Client: My target is a bacterial SRPBCC family protein. Its sequence: MDDGFAHITSVHSSCMPEKAFARLSDLSQLTDWNFNLKEIQMMGENLARGVLKLNGESILIRLSMDQEMRILHFHLGNSMDSLIPRIMIRVLSHSFQGESTTGCVITMIAWKVAGMDEERWRGLKAAHEYEILQIKAILESKEC

My starting minibinder: GMTIAEVLDFAQRKGEGLSKYYKAELARVAADPRSSPEDFERVMDLFIDDLEALAREFRASLEEAEREARQ

Predicted complex (target, then binder):
């Protein structure tokens, strides 16, 4: 769903919600599913520098987490002073949806920044629609 | 039909191939002194088109595989 301010996509997974959350919270493994990131260098517990695949530029990534709600906020920027929340992932247990089966729904949200090029925004949306499937693939092949 | 695992594996391989192909195409265009900014944007548009189509196709295949698995 894209309303000009945010893009939202989701997928069902049979992976246990706590395992899905743990896997997605590991910044050192971000290149396994993030389409446009070819390298990541850890700079701290929840801080990393990444190299973008398509243009070779560097970006800082800070992960902020809410363990109880299983919410992951990825803050992106070119410097420590310019990190803003751009992407959220939430892992929601099937039990919160009234399902009796093990598993979760994984939802990814991206926020459009002011002045962002429309082609870049369209590319980000397309990447996220692919990336959510990669997340499911990784979780169901290795974590579940 | 394909299983859920087969759909996801196939989508992953196709996405990796697409990324590698367009990274090489963008690099080739960026390195060619005869190319224009319009040539680079054209390759980017094709990449975005293909990625959108790939994601849409495999989400539909995944939904079908999930429906079959529930029966």

Where does it sit on the target?

Consultant: Its two helices lie against a target helix spanning roughly Glu119 to Lys142, and also reach the target's strand at Thr9 and loops at Phe35 and Leu54. Every structure and binding outcome here is computed, and none is measured.

Client: Say we engineer lysine in place of Ala55 into the binder. Gain, loss, or no real change?

Consultant: No real change is predicted. Ala55, on the binder's second helix, rests against target Glu129 and Tyr130. Lysine finds no lasting contact and the binder sits differently, perhaps because the long side chain lacks room. The starting sequence remains the working design.

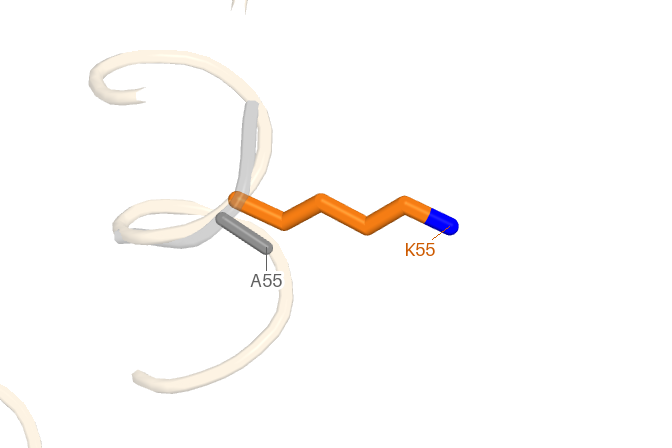
Lysine (orange) in place of binder Ala55 (gray), with the old binder laid onto the new pose and no target residue, blue in close-ups, near enough to draw. Dashes in these pictures mark polar contacts in a single prediction; the text counts only contacts that most of the models share.

Client: Is binding preserved with tyrosine in place of Gly15?

Consultant: No, it's predicted to be reduced. Gly15, on the first helix, only grazes target Phe35 and Tyr130. The mutant has no reliable placement on the target, so that gap may be too narrow for a ring.

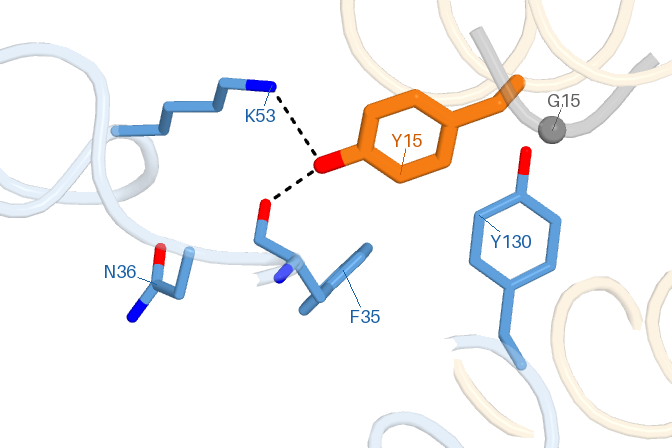
Tyrosine in place of binder Gly15, near target Phe35, Asn36, Lys53 and Tyr130.

Client: Rate valine in place of Arg59.

Consultant: Harmful to predicted binding, most likely. From the second helix, Arg59 forms a salt bridge with target Glu129 and hydrogen bonds to Thr9 and the Ser10 backbone. Valine's short, nonpolar side chain can make none of these, which may be why no convincing complex emerges.

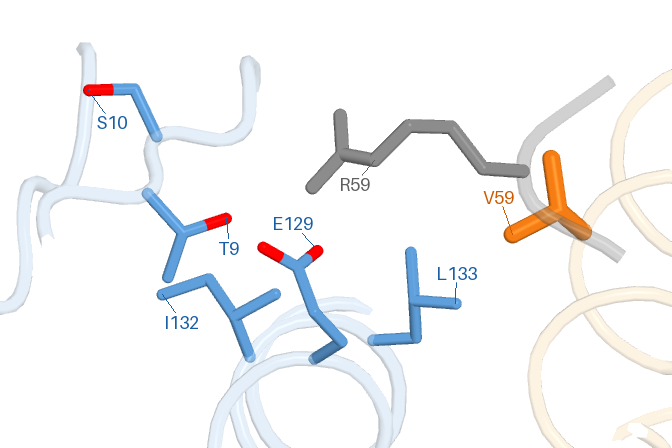
Valine in place of binder Arg59, near target Thr9, Ser10 and Glu129.

Client: Is binding lower or higher with glutamine in place of Leu62?

Consultant: Lower, as modelled. Leu62, late in the second helix, leans on target Lys136. The mutant's docking is uncertain; a polar amide probably suits lysine's hydrocarbon stem less well than leucine does.

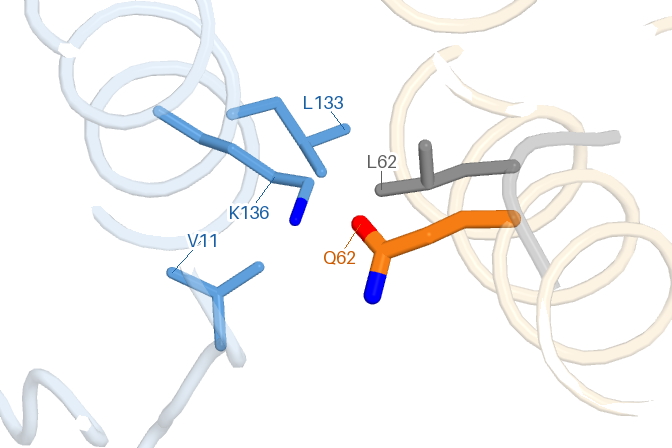
Glutamine in place of binder Leu62, near target Val11, Leu133 and Lys136.

Client: I'm deciding whether to order the mutant with glycine in place of Ala55 and phenylalanine in place of Leu62. Better or worse than the working design?

Consultant: Worse; predicted binding drops, with no dependable pose. Glycine removes the methyl that meets target Glu129 and Tyr130 and may loosen the helix, while phenylalanine may crowd target Lys136. Neither swap can be blamed alone.

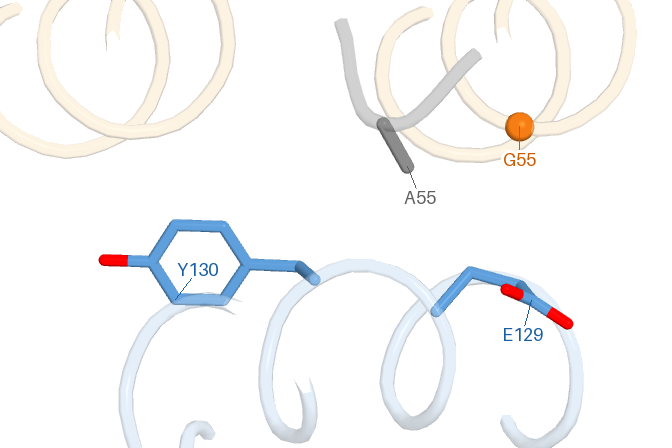
Glycine in place of binder Ala55, near target Glu129 and Tyr130.

Client: Say we put tryptophan in place of Arg59. Gain, loss, or no real change?

Consultant: A predicted loss, with no settled placement. Tryptophan is large but cannot replace arginine's salt bridge to target Glu129. Together with valine, it suggests that this position needs charge and hydrogen-bonding reach more than bulk.

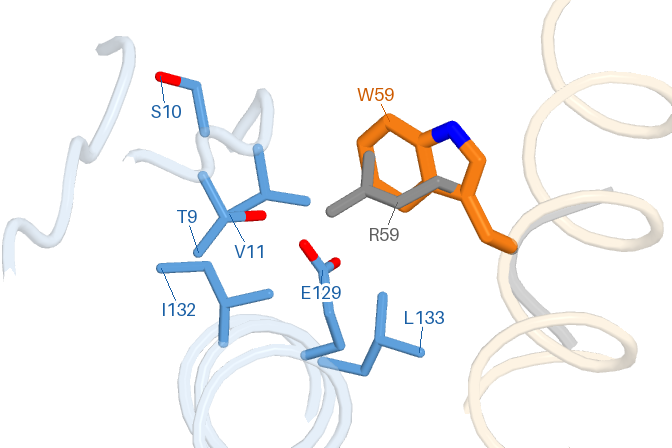
Tryptophan in place of binder Arg59, near target Thr9, Glu129 and Leu133.

Client: Is binding preserved with glutamate in place of Leu51?

Consultant: No, it's expected to fall. Leu51, midway along the second helix, nestles among target Phe35, Ala126, Ala127 and Tyr130. The mutant lacks a trustworthy pose, plausibly because burying a charge in that largely nonpolar patch is costly.

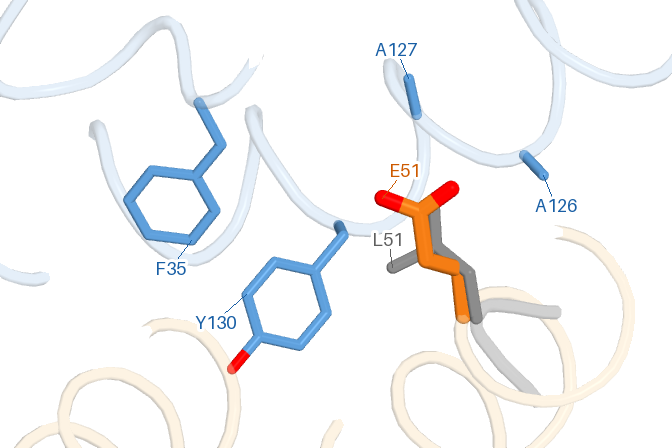
Glutamate in place of binder Leu51, near target Phe35, Ala126, Ala127 and Tyr130.

Client: Rate tyrosine in place of both Gly15 and Leu51.

Consultant: Most likely harmful, by prediction. Both positions face target Phe35 and Tyr130, so two new rings may compete for space, and no clear docking results. Tyrosine at 15 is already unfavorable alone, leaving the effect at 51 unresolved.

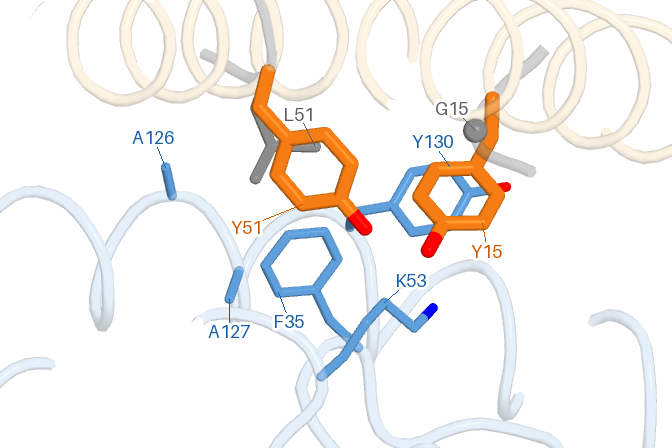
Tyrosines in place of binder Leu51 and Gly15, near target Phe35, Ala126 and Tyr130.

Client: Is binding lower or higher with tyrosine in place of Phe58?

Consultant: Higher, as computed. Either ring on the second helix only brushes target Leu133, so the contacts don't explain the gain. Tyrosine keeps the aromatic shape and adds a hydroxyl capable of hydrogen bonding. Tyr58 joins the working design.

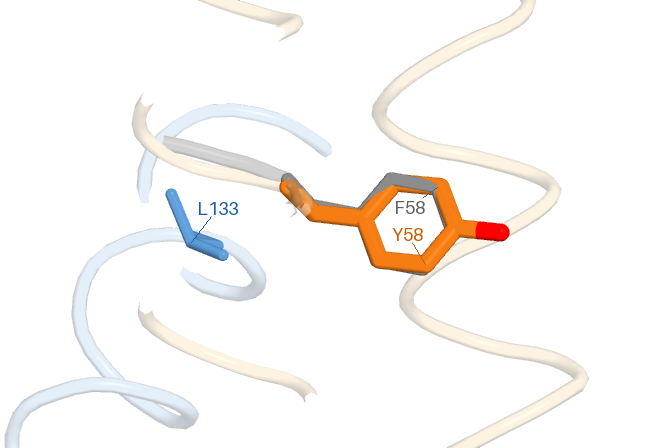
Tyrosine in place of binder Phe58, near target Leu133.

Client: I'm considering ordering proline in place of the binder's Leu54. Better or worse than the working design?

Consultant: Worse; modelled binding drops. This leucine lies against target Tyr130, and the mutant has no reliable pose. Proline lacks a backbone amide hydrogen and probably distorts the second helix in mid-interface.

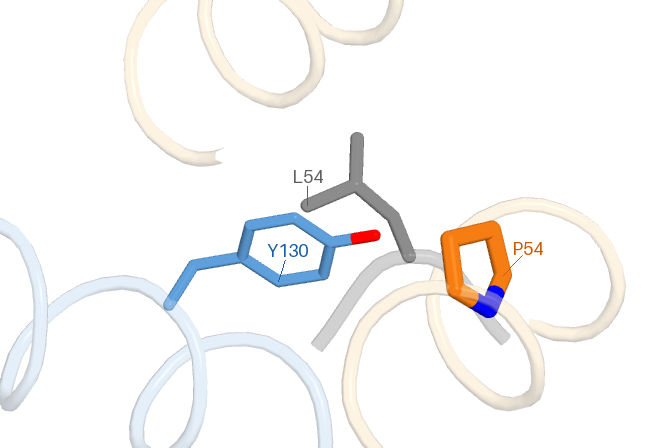
Proline in place of binder Leu54, near target Tyr130.

Client: Say we use tryptophan in place of that same Leu54. Gain, loss, or no real change?

Consultant: A large predicted loss, again without convincing docking. Tryptophan is far more compatible with a helix than proline, so the likelier trouble here is excess bulk where leucine fits beside target Tyr130.

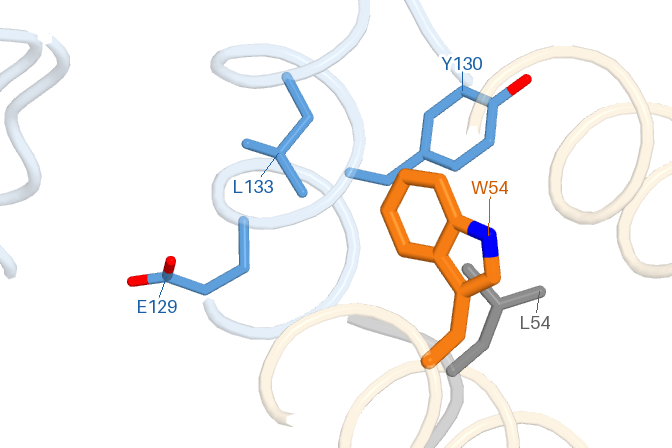
Tryptophan in place of binder Leu54, near target Glu129, Tyr130 and Leu133.

Client: Is binding preserved with asparagine in place of Gln12 and tryptophan in place of Leu51?

Consultant: No, predicted binding is greatly reduced and the placement is uncertain. Gln12, on the first helix, touches target Gln134 and makes a backbone hydrogen bond to Tyr130. Shorter asparagine may miss Gln134, and tryptophan may overfill Leu51's patch, but their effects can't be separated.

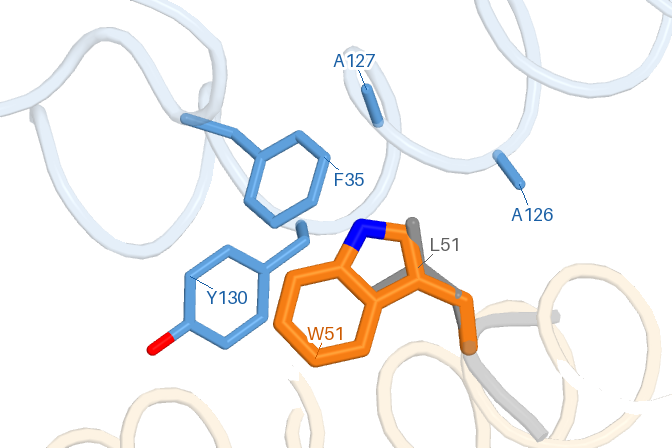
Tryptophan in place of binder Leu51, near target Phe35, Ala126, Ala127 and Tyr130.

Client: Rate serine in place of Asp45.

Consultant: Strongly beneficial, by prediction. Asp45, early in the second helix, holds a negative charge near target Glu119. Serine instead hydrogen bonds to target Glu119 and Arg122, with a backbone hydrogen bond to Arg122 too. Binder Glu41 also loses its close approach to Glu119. Less repulsion and new bonds plausibly explain the gain, and Ser45 enters the working design.

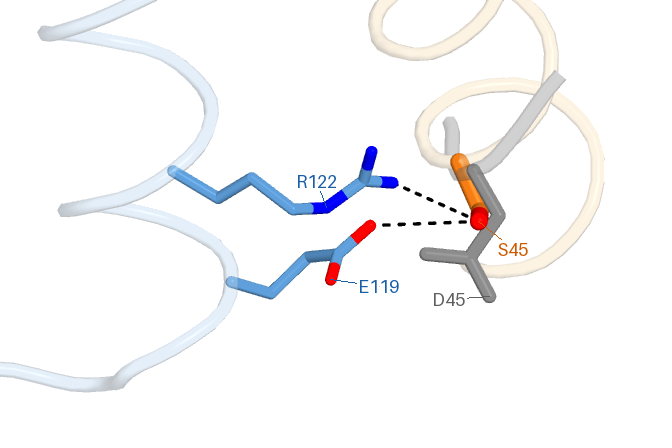
Serine in place of binder Asp45, near target Glu119 and Arg122.

Client: Is binding lower or higher with valine in place of Ala55?

Consultant: Much lower, as modelled. Valine still meets target Glu129 and Tyr130, but binder Ser45 loses both hydrogen bonds to target Arg122, and binder Met44 leaves target Leu54. The branched side chain may shift the helix enough to disturb contacts three turns away.

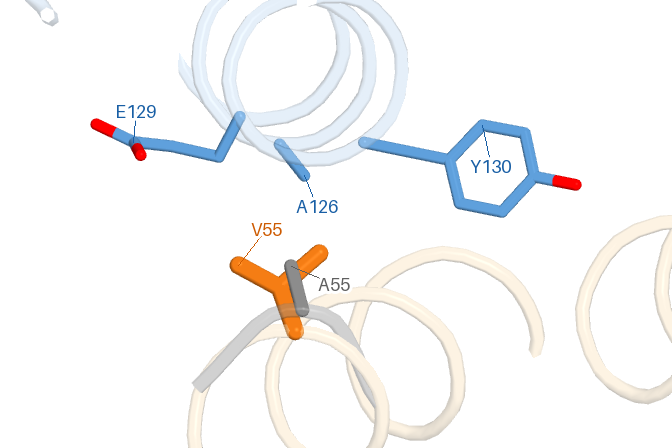
Valine in place of binder Ala55, near target Ala126, Glu129 and Tyr130.

Client: I might order asparagine in place of Ser19 with arginine in place of Glu41. Better or worse than the working design?

Consultant: Better; predicted binding improves. On the first helix, Asn19 keeps serine's contact with target Phe35 and adds Lys53. On the second, Glu41 has no steady partner, whereas Arg41 skims the oppositely charged target Glu119.

The first helix also trades contacts. Binder Ile4 gains target Ala137 and Glu140, binder Leu8 exchanges target Leu133 and Lys136 for Ile138, and binder Gln12 loses its backbone bond to target Tyr130. Neither swap can be credited alone, and both are carried forward.

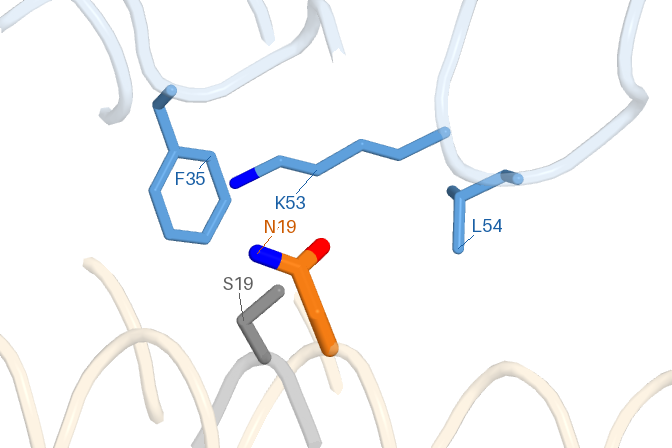
Asparagine in place of binder Ser19, near target Phe35, Lys53 and Leu54.

Client: Say we engineer valine in place of Glu66. Gain, loss, or no real change?

Consultant: A predicted loss. Near the second helix's end, Glu66 forms a salt bridge with target Lys136 while sitting close to the like-charged Glu140. Valine hardly reaches either. Binder Leu62 gains contact with Lys136, but the lost bridge seems to outweigh both that and the relieved repulsion.

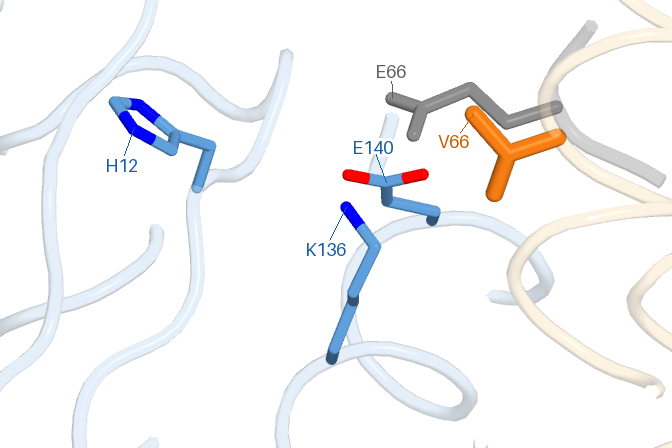
Valine in place of binder Glu66, near target His12, Lys136 and Glu140.

Client: Which design comes out best overall?

Consultant: The one carrying Asn19, Arg41, Ser45 and Tyr58, which has a confidently modelled interface and is predicted to bind far better than the start. Its sequence: GMTIAEVLDFAQRKGEGLNKYYKAELARVAADPRSSPEDFRRVMSLFIDDLEALAREYRASLEEAEREARQ

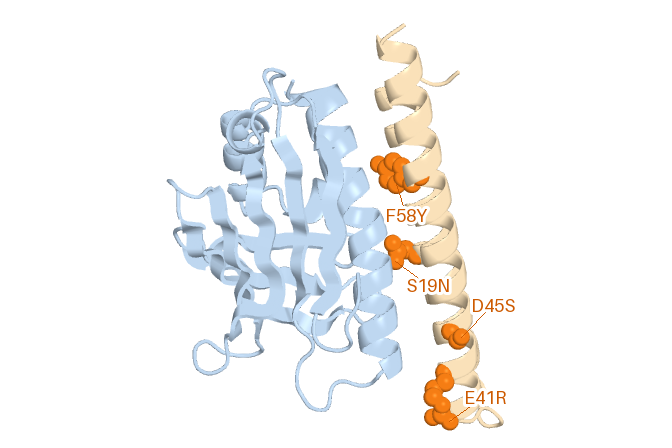
The final complex, with the target pale blue, the binder pale orange and side chains that differ from the start as orange spheres.

Client: So what does this target want from a binder?

Consultant: The predictions favor a closely fitted nonpolar center. Binder Leu51, Leu54 and Ala55 gather around target Tyr130, with binder Phe47 and Ile48 extending the packing, though those two are untested. Leucine is favored at 62, and tyrosine at 58, which in the final model touches target Tyr130, Leu133 and Ala137 and hydrogen bonds to Gln134. The first helix adds nonpolar Ile4 and Leu8 against target Ala137.

Around that center, they favor complementary charges: binder Arg59 for target Glu129, binder Glu66 for target Lys136, and binder Asp49 and Glu52 for target Arg122. Asn19 and Arg41 are favored as a pair. Neutral serine suits position 45, although its hydrogen bonds aren't evident in the final model, so removing the acid near target Glu119 may matter most.

They argue against a large ring at binder position 15, a negative charge at 51, proline or tryptophan at 54, valine at 55, glutamine at 62, and giving up the salt bridges at 59 and 66.